# An antibody Fv against an XRE family transcriptional regulator

The target was a transcriptional regulator of the XRE family, or possibly one domain of it, and the binder was an antibody Fv.

Target sequence: MFITFKVGKCRIPELCKKRGISLSQLAAMVGVSKTQMSDYVSLRNLPSIERTYNIAMMLGCAPEDLYEWIEVSDSNTEG

Starting Fv: VH: QITLKESGPTLVKPTQTLTLTCTVSGFSLTSANINWIRQPPGKALEWLGVIFGDGDESYNAAFMSRLTITKDNSKNQVVLTMNNMDPVDTATYYCAREGEGDFDLAMQYWGQGTLVTVSS VL: DIQMTQSPSSLSASVGDRVTITCKASQDIFQFLAWYQQKPGKAPKLLIYDASTRATGVPDRFSGSGYGTDFTFTISSLQPEDIATYFCQQMLVAPDTFGQGTKLEIK

Structure prediction before any mutation:
Amino acid sequence: MFITFKVGKCRIPELCKKRGISLSQLAAMVGVSKTQMSDYVSLRNLPSIERTYNIAMMLGCAPEDLYEWIEVSDSNTEG
Amino acid sequence: QITLKESGPTLVKPTQTLTLTCTVSGFSLTSANINWIRQPPGKALEWLGVIFGDGDESYNAAFMSRLTITKDNSKNQVVLTMNNMDPVDTATYYCAREGEGDFDLAMQYWGQGTLVTVSS
Amino acid sequence: DIQMTQSPSSLSASVGDRVTITCKASQDIFQFLAWYQQKPGKAPKLLIYDASTRATGVPDRFSGSGYGTDFTFTISSLQPEDIATYFCQQMLVAPDTFGQGTKLEIK
Repeated sequence: MFITFKVGKCRIPELCKKRGISLSQLAAMVGVSKTQMSDYVSLRNLPSIERTYNIAMMLGCAPEDLYEWIEVSDSNTEG
Repeated sequence: QITLKESGPTLVKPTQTLTLTCTVSGFSLTSANINWIRQPPGKALEWLGVIFGDGDESYNAAFMSRLTITKDNSKNQVVLTMNNMDPVDTATYYCAREGEGDFDLAMQYWGQGTLVTVSS
Repeated sequence: DIQMTQSPSSLSASVGDRVTITCKASQDIFQFLAWYQQKPGKAPKLLIYDASTRATGVPDRFSGSGYGTDFTFTISSLQPEDIATYFCQQMLVAPDTFGQGTKLEIK
């Protein structure tokens, strides 16, 4: 069985709420445009590995915590 | 199917503590954020707070001195406790869940609401 | 706190009319604006999220647009069952905030 993952919902907004910072402030701190940040939140684009790490460090969480991860199996043959 | 339902007293006296329970079905509380919102008669909705899947909480500063949200993941229950009720707190109280997947940042699922009247 | 200001507060229109409601946020909320329909005695129903995306099962006569602080909700051809109050909402920044609502009536 081969297991892959895809991103689910973005958790950056809720992490920002917990830390008391705005999405605009986060964008400024990591050096990305407001448009790039909103694309990450809406899943129109994903951050690079380096940006993911820097965003996570700013938010005090692990890089994998920025998104929900949904397991996808390609060997499931049951109904 | 995903459902939420509020239960608790419909009449409380001034200074009493309100306790409302949101019972959920069709999803795990460990993977969802549950919000409490109220609506005074004829007025706008007011957000009270949220309890996150991991158990952290965030409250509206206007209510945080008298508001507590807790949950029991195994019982599928989220509990709102609001101290020192006043007639201005008369409202319909809702619990609501954020959407899953690609429509985060909106309240997709709502309970039916329960009207709480605060009067002598 | 982000204030959400709706206009108009009430609206009367005929079946088949195009109806437009606006919402202004006091701070930049990008596209993260939701629209709800609420009928008397009922919970709000999500219609639009991310400013312009219809929720599942919502008729295509309902639409939204906008970015930043200025948002518009449109019913392209008003139906009798659309009598309700409509709210905008943001939940990007705590506290989550709602517009005061627009009561829609059919004349």

Numbering is sequential along each chain, and binder residues carry the prefix VH or VL. All structures and binding effects described here came from computation rather than measurement.

The site was largely helical and mixed charged with nonpolar side chains. At the start, target K18 formed salt bridges with VH D54 and D56, target K17 with VL D96, and target K9 with VH E98. Target E14 accepted a hydrogen bond from VH N33, while target P13, L23 and V41 offered nonpolar surface.

## Variant 1: VH F52W + VL F30I + VL M91W + VL A94Y

This change was predicted to hurt binding relative to the starting design, the first running best. VH F52 had rested against target E14 and K18, VL F30 had covered target L23, S24 and K34, and the VL M91 backbone had hydrogen-bonded to target K17. Three edits added bulk and may have crowded the interface, but the variant could not be placed reliably.

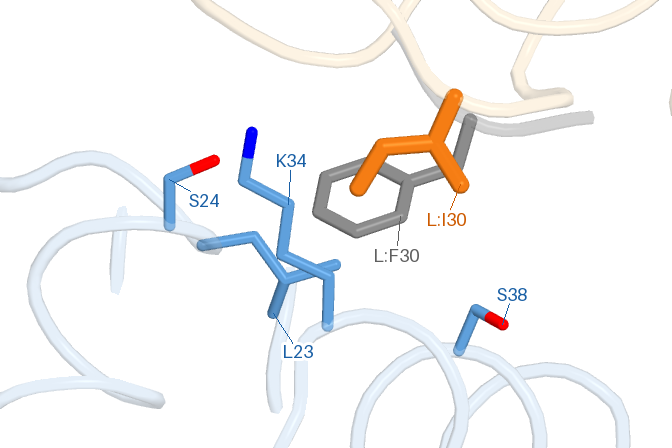
VL F30I on the earlier pose near target L23, S24, K34 and S38, with the old side chain gray, the new one orange and target residues blue. Only one of the repeated predictions is pictured each time, with dashes for its possible hydrogen bonds; the description keeps to bonds found in a majority of the models.

## Variant 2: VH F52Q

VH F52Q, in CDR-H2, weakened predicted binding and left the pose uncertain. The phenylalanine had packed against target E14 and K18, whose charged tips sit on hydrocarbon stems. Glutamine probably covered those stems less well than a flat, nonpolar ring.

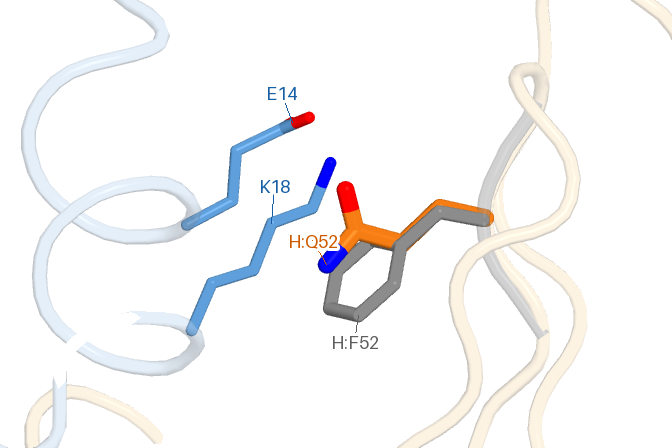
VH F52Q on the earlier pose, beside target E14 and K18.

## Variant 3: VH F52W + VH D54W + VH E98Q + VL Q31F

In the computational screen, these edits were predicted to weaken binding. They removed the acids at VH 54 and 98 that had paired with target K18 and K9, and introduced large rings. Lost charge pairing was a plausible cause, though no dependable structure showed it.

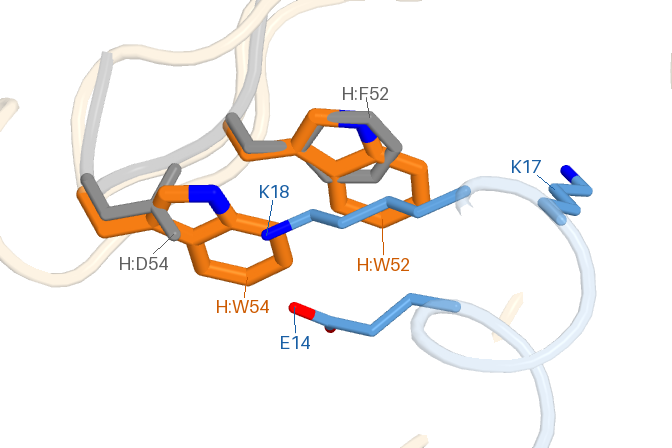
VH F52W + VH D54W on the earlier pose, near target E14, K17 and K18.

## Variant 4: VH N33H + VH D56E + VH L105S + VL A94E

The prediction classed this variant as affinity-reducing. It altered the hydrogen-bond partner of target E14, lengthened an acid paired with target K18, and replaced the leucine on target P13 with a small polar serine. The new contacts were unresolved, and any of these could have contributed.

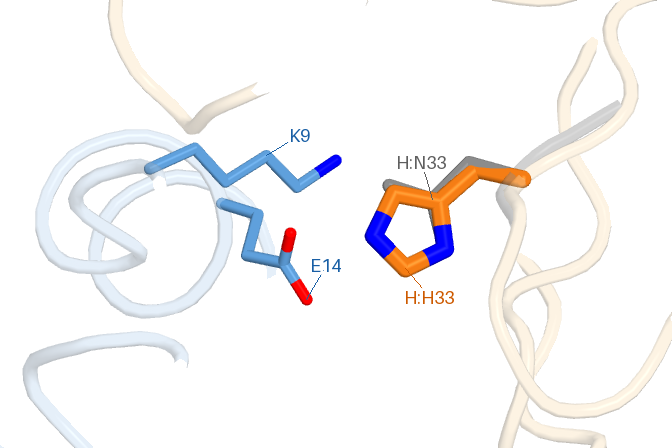
VH N33H on the earlier pose, near target K9 and E14.

## Variant 5: VL F30N + VL V93I

The VL F30N + VL V93I change hurt computed binding and gave no clear pose. VL V93 had only grazed target K17, so the likelier cost lay in exchanging the ring against target L23 and K34 for a short amide.

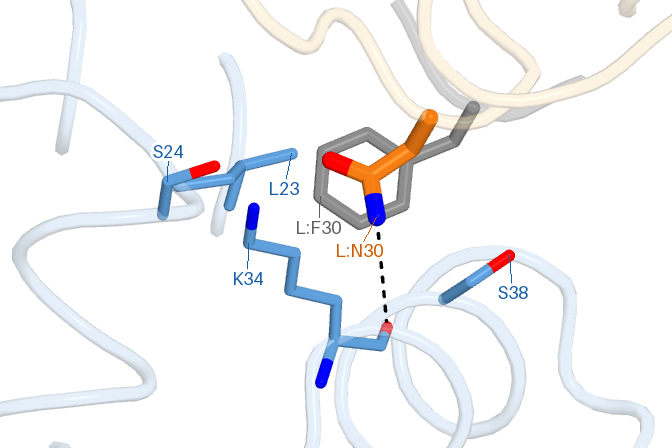
VL F30N beside target L23, S24, K34 and S38.

## Variant 6: VL F30I + VL F32Y

In CDR-L1, VL F30I + VL F32Y weakened modelled binding. The ring on target L23 became a smaller, branched side chain, and the ring on target S38 and V41 gained a hydroxyl. Either could have disturbed the fit, but the resulting geometry was uncertain. The starting design remained the running best.

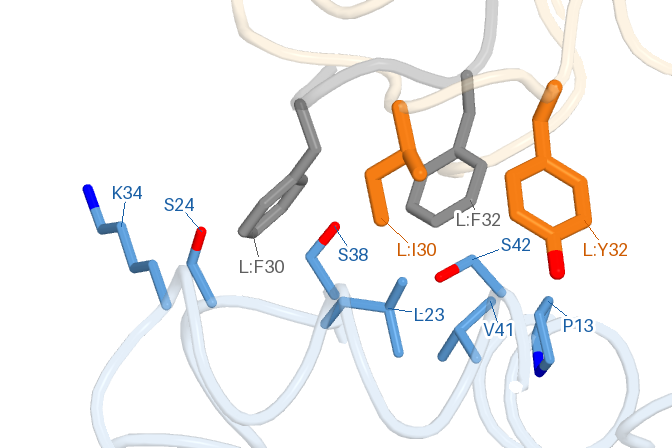
VL F30I + VL F32Y near target P13, L23, K34, S38 and V41.

## Variant 7: VH S58T

VH S58T was predicted to strengthen binding and became the running best. Serine had made no lasting contact, whereas threonine brushed target K17 and K18. Elsewhere, the VH G99 backbone gained a hydrogen bond to target K9. With so little direct contact, the branched side chain may have helped by steadying CDR-H2.

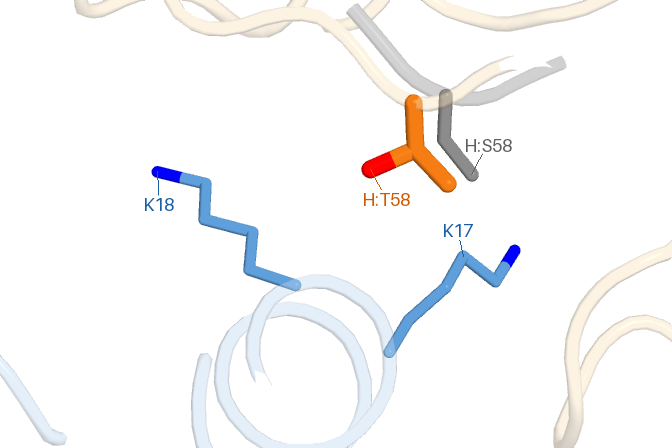
VH S58T beside target K17 and K18.

## Variant 8: VH G99L

VH G99L was classed as strongly affinity-reducing in the prediction, and no credible pose emerged. This CDR-H3 glycine had bonded to target K9 through its backbone. Glycine permits conformations that other residues resist, so leucine may have distorted the loop or lacked room.

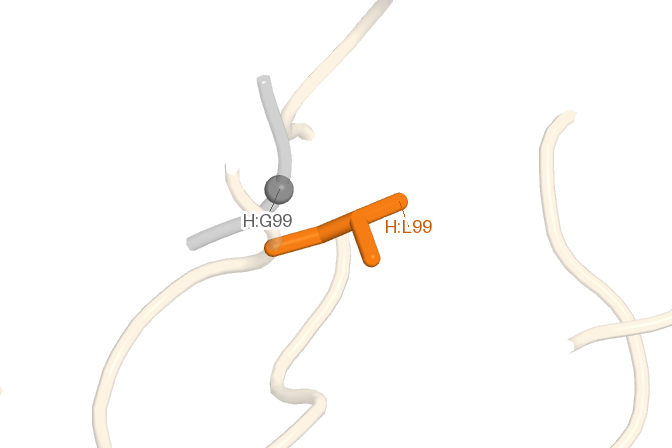
VH G99L, with no target residue close enough to be drawn.

## Variant 9: VL F30Q + VL D96Q

The VL F30Q + VL D96Q change was predicted to hurt binding greatly. Neutral amides replaced both the ring on target L23 and K34 and the acid paired with target K17. Giving up nonpolar packing and a salt bridge together could explain the loss, although the new arrangement was undetermined.

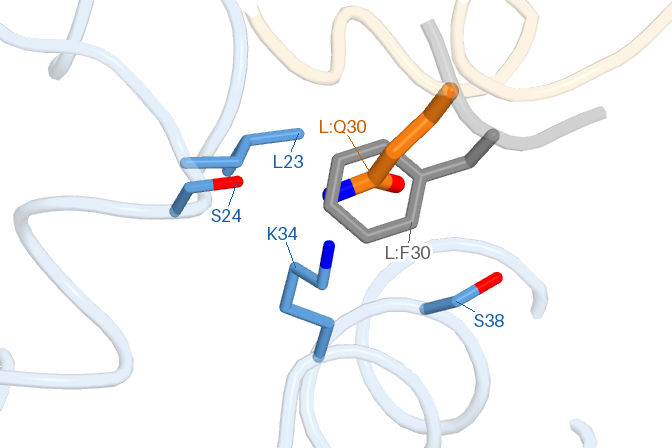
VL F30Q near target L23, S24, K34 and S38.

## Variant 10: VH D102P + VH F103Y

In CDR-H3, VH D102P + VH F103Y strengthened predicted binding and was carried forward. Neither original residue had engaged the target consistently, but proline now lay against target L43 and tyrosine against target S42. Proline may have stiffened the loop in a useful shape, while the tyrosine hydroxyl may have suited a polar edge.

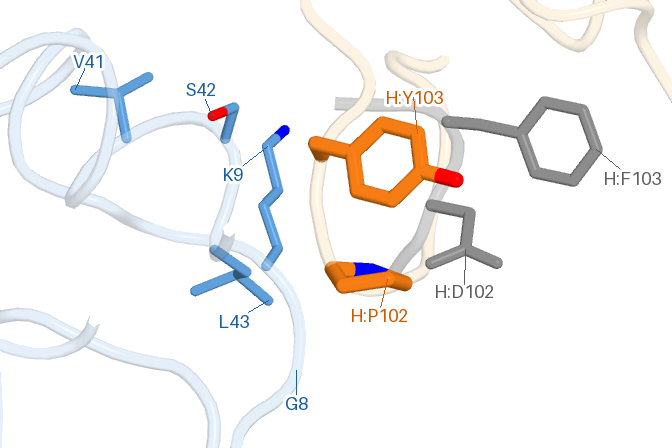
VH D102P + VH F103Y near target K9, S42 and L43, with the old binder laid onto the new pose.

## Variant 11: VH N33Y + VH F52D + VH D56Y + VL Q31N

In the screen, this set was predicted to weaken binding sharply. It replaced the hydrogen-bond partners of target E14 and S38 and removed an acid from target K18. It also put an acid where VH F52 had met target E14, which suggested repulsion, though no trustworthy pose confirmed it.

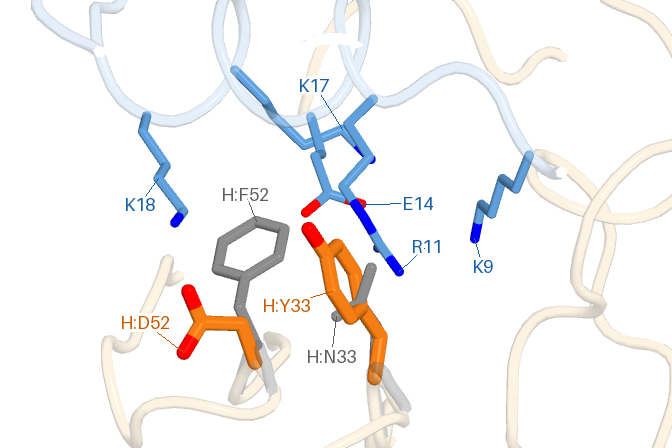
VH N33Y + VH F52D on the earlier pose, near target E14, K17 and K18.

## Variant 12: VH D56L + VH Y103L + VL F32L + VL L92R

The computed classification was strongly affinity-reducing, with the pose unresolved. The edits removed an acid paired with target K18 and the rings against target S42 and V41. VL L92R also brought positive charge near target P13, K17 and L23, probably a poor match for nonpolar and basic neighbours.

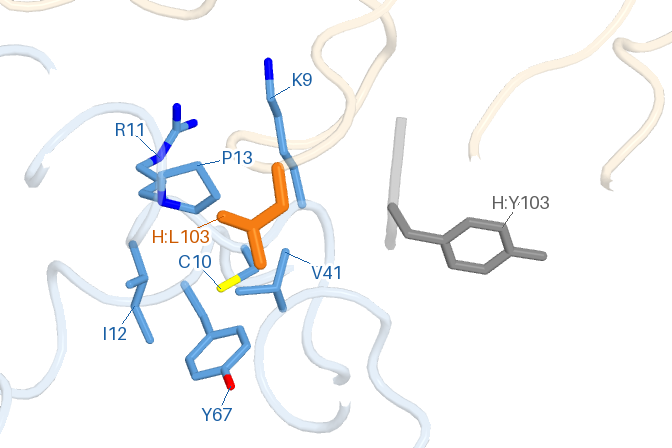
VH Y103L on the earlier pose, near target K9, R11, P13, V41 and Y67.

## Variant 13: VH L105M + VL I29V

The VH L105M + VL I29V change hurt predicted binding. Methionine met target P13 as leucine had, and VL 29 made no persistent contact in either form. An unfavorable approach of VH E98 to target E14 even disappeared, so the contacts did not explain the loss.

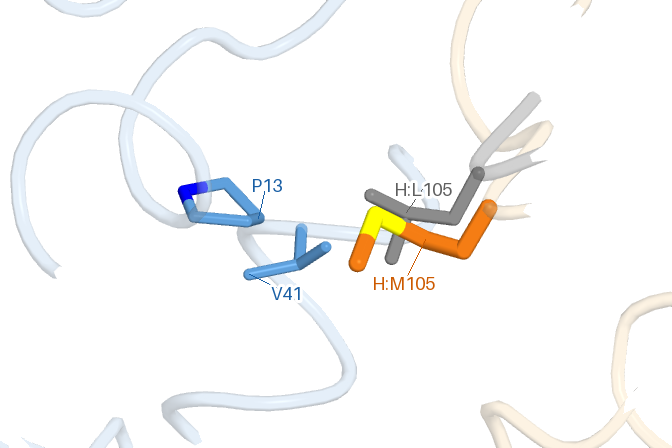
VH L105M beside target P13 and V41.

## Variant 14: VH F52W + VH T58S + VH P102G + VH Y103W

These VH edits greatly weakened modelled binding. The pose shifted, VH W52 extended its packing to target K17, and VH W103 lay against target K9, R11, Y67 and E68. However, VH G102 lost proline's contact with target L43, the VH E98 salt bridge to target K9 broke, and VL Q31 lost its hydrogen bond to target S38. The larger rings apparently could not offset these losses or a more flexible loop.

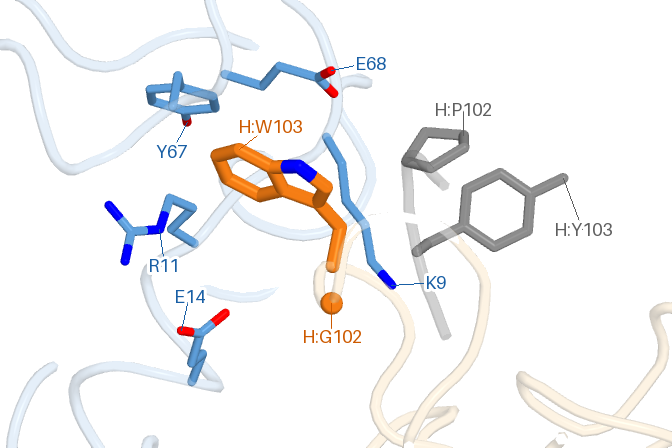
VH Y103W + VH P102G near target K9, R11, E14, Y67 and E68, with the old binder laid onto the new pose.

## Variant 15: VH E57K + VL V93D

VH E57K + VL V93D was predicted to strengthen binding and became the running best. VL D93 reached target S22, whereas valine had made no stable contact, and a small polar side chain plausibly suited that loop serine. VH 57 stayed out of the interface, although its charge reversal could have contributed indirectly.

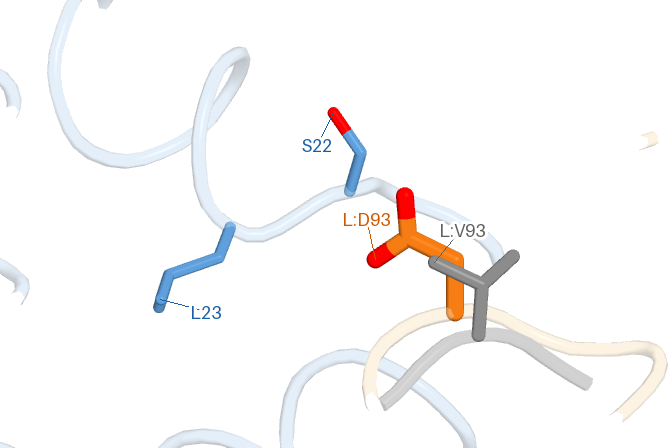
VL V93D beside target S22 and L23.

## Variant 16: VH L105M + VL F30I + VL F32Y + VL M91V

The prediction classed this variant as affinity-enhancing, and all four edits were carried forward. In a shifted pose, VL I30 lay on target S38 and V41, leaving target L23 and K34, while VL Y32 met target P13 and V41. VH M105 reached target E14 as well as P13, VL V91 kept the backbone bond to target K17, and VL D93 gained a hydrogen bond to the target L23 backbone. VH F52 lost contact with target E14, and VL Q31 lost its bond to target S38.

Three of these edits had appeared in losing variants. Their value probably depended on the surrounding residues and the pose, and none could be credited alone.

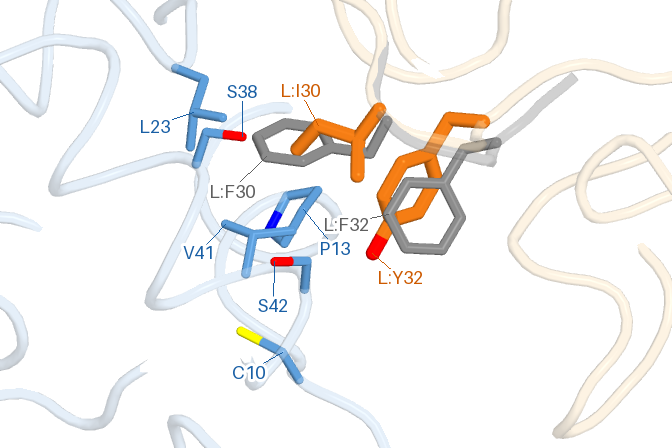
VL F30I + VL F32Y near target P13, L23, S38 and V41, with the old binder laid onto the new pose.

## Variant 17: VH I34V + VH G53A + VH M105L + VH Q108H

This change helped computed binding and gave a new running best. The restored VH L105 added target K17 to its contacts with target P13 and E14, while the other edited residues made no steady contact. VH F52 regained target E14, VH P102 met target R11, and VL I30 reached target S42, although VL A94 left target K17. Leucine may have fitted this pose better, or the accompanying edits may have adjusted the loops.

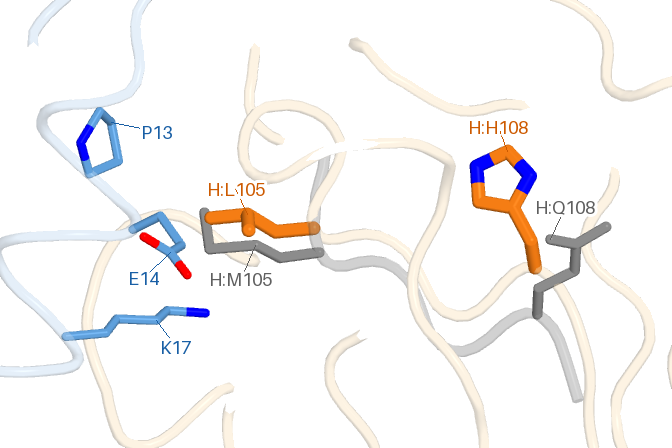
VH M105L + VH Q108H, with target P13, E14 and K17.

## Variant 18: VL L92F + VL D93T

In CDR-L3, VL L92F + VL D93T greatly weakened predicted binding. Phenylalanine kept leucine's contacts with target P13 and L23, but threonine lost both target S22 and the bond to the target L23 backbone. Target K17 also lost its contacts with VH L105 and the VL V91 backbone. A new salt bridge from VL D50 to target K9 and renewed VL A94 packing against target K17 apparently did not compensate.

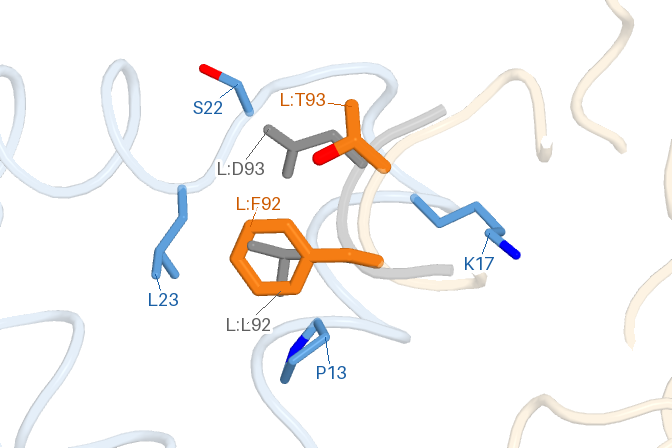
VL L92F + VL D93T near target P13, K17, S22 and L23.

## The resulting design and the target's preferences

Variant 17 was the overall best, with a confidently modelled interface and far better predicted binding than the start. It carried VH I34V + G53A + E57K + S58T + D102P + F103Y + Q108H and VL F30I + F32Y + M91V + V93D.

Final Fv: VH: QITLKESGPTLVKPTQTLTLTCTVSGFSLTSANVNWIRQPPGKALEWLGVIFADGDKTYNAAFMSRLTITKDNSKNQVVLTMNNMDPVDTATYYCAREGEGPYDLAMHYWGQGTLVTVSS VL: DIQMTQSPSSLSASVGDRVTITCKASQDIIQYLAWYQQKPGKAPKLLIYDASTRATGVPDRFSGSGYGTDFTFTISSLQPEDIATYFCQQVLDAPDTFGQGTKLEIK

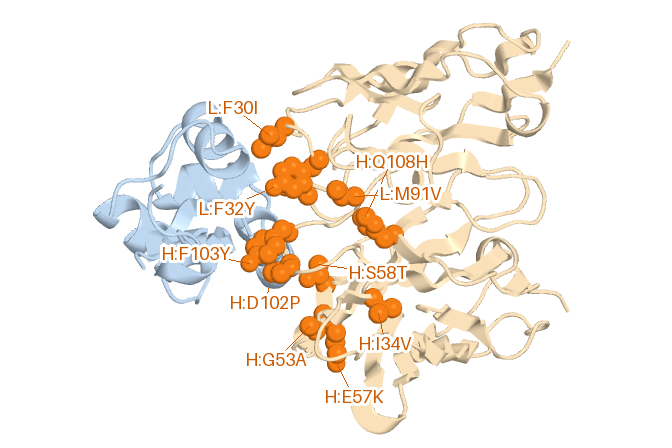
The final complex, with the target pale blue, the binder pale orange and side chains that differ from the start as orange spheres.

The predictions favored acids facing the target's helical lysines: VH D54 and D56 for target K18, and VL D96 for target K17. Nonpolar packing surrounded these pairs, with phenylalanine at VH 52 across target E14, K17 and K18, and leucines at VH 105 and VL 92 around target P13. In the final pose, VL I30 and Y32 covered target V41, while VH P102 and Y103 lay against target R11, the tyrosine also reaching target K9 and E68.

They also favored well-placed hydrogen-bonding groups. VH N33 bonded to target E14, VH T58 to the target K17 backbone, VL D93 to the target L23 backbone, the VL V91 backbone to target K17, and framework VL Y67 to target S42.

Single edits gave the clearest evidence, favoring phenylalanine over glutamine at VH 52, threonine over serine at VH 58, and glycine over leucine at VH 99. Combined edits argued more tentatively against removing the interface acids, putting polar amides at VL 30 or arginine at VL 92, and adding several bulky rings at once. Nonpolar and aromatic exchanges at VL 30, VL 32 and VH 105 appeared in both predicted gains and losses, and were best judged together with their neighbours.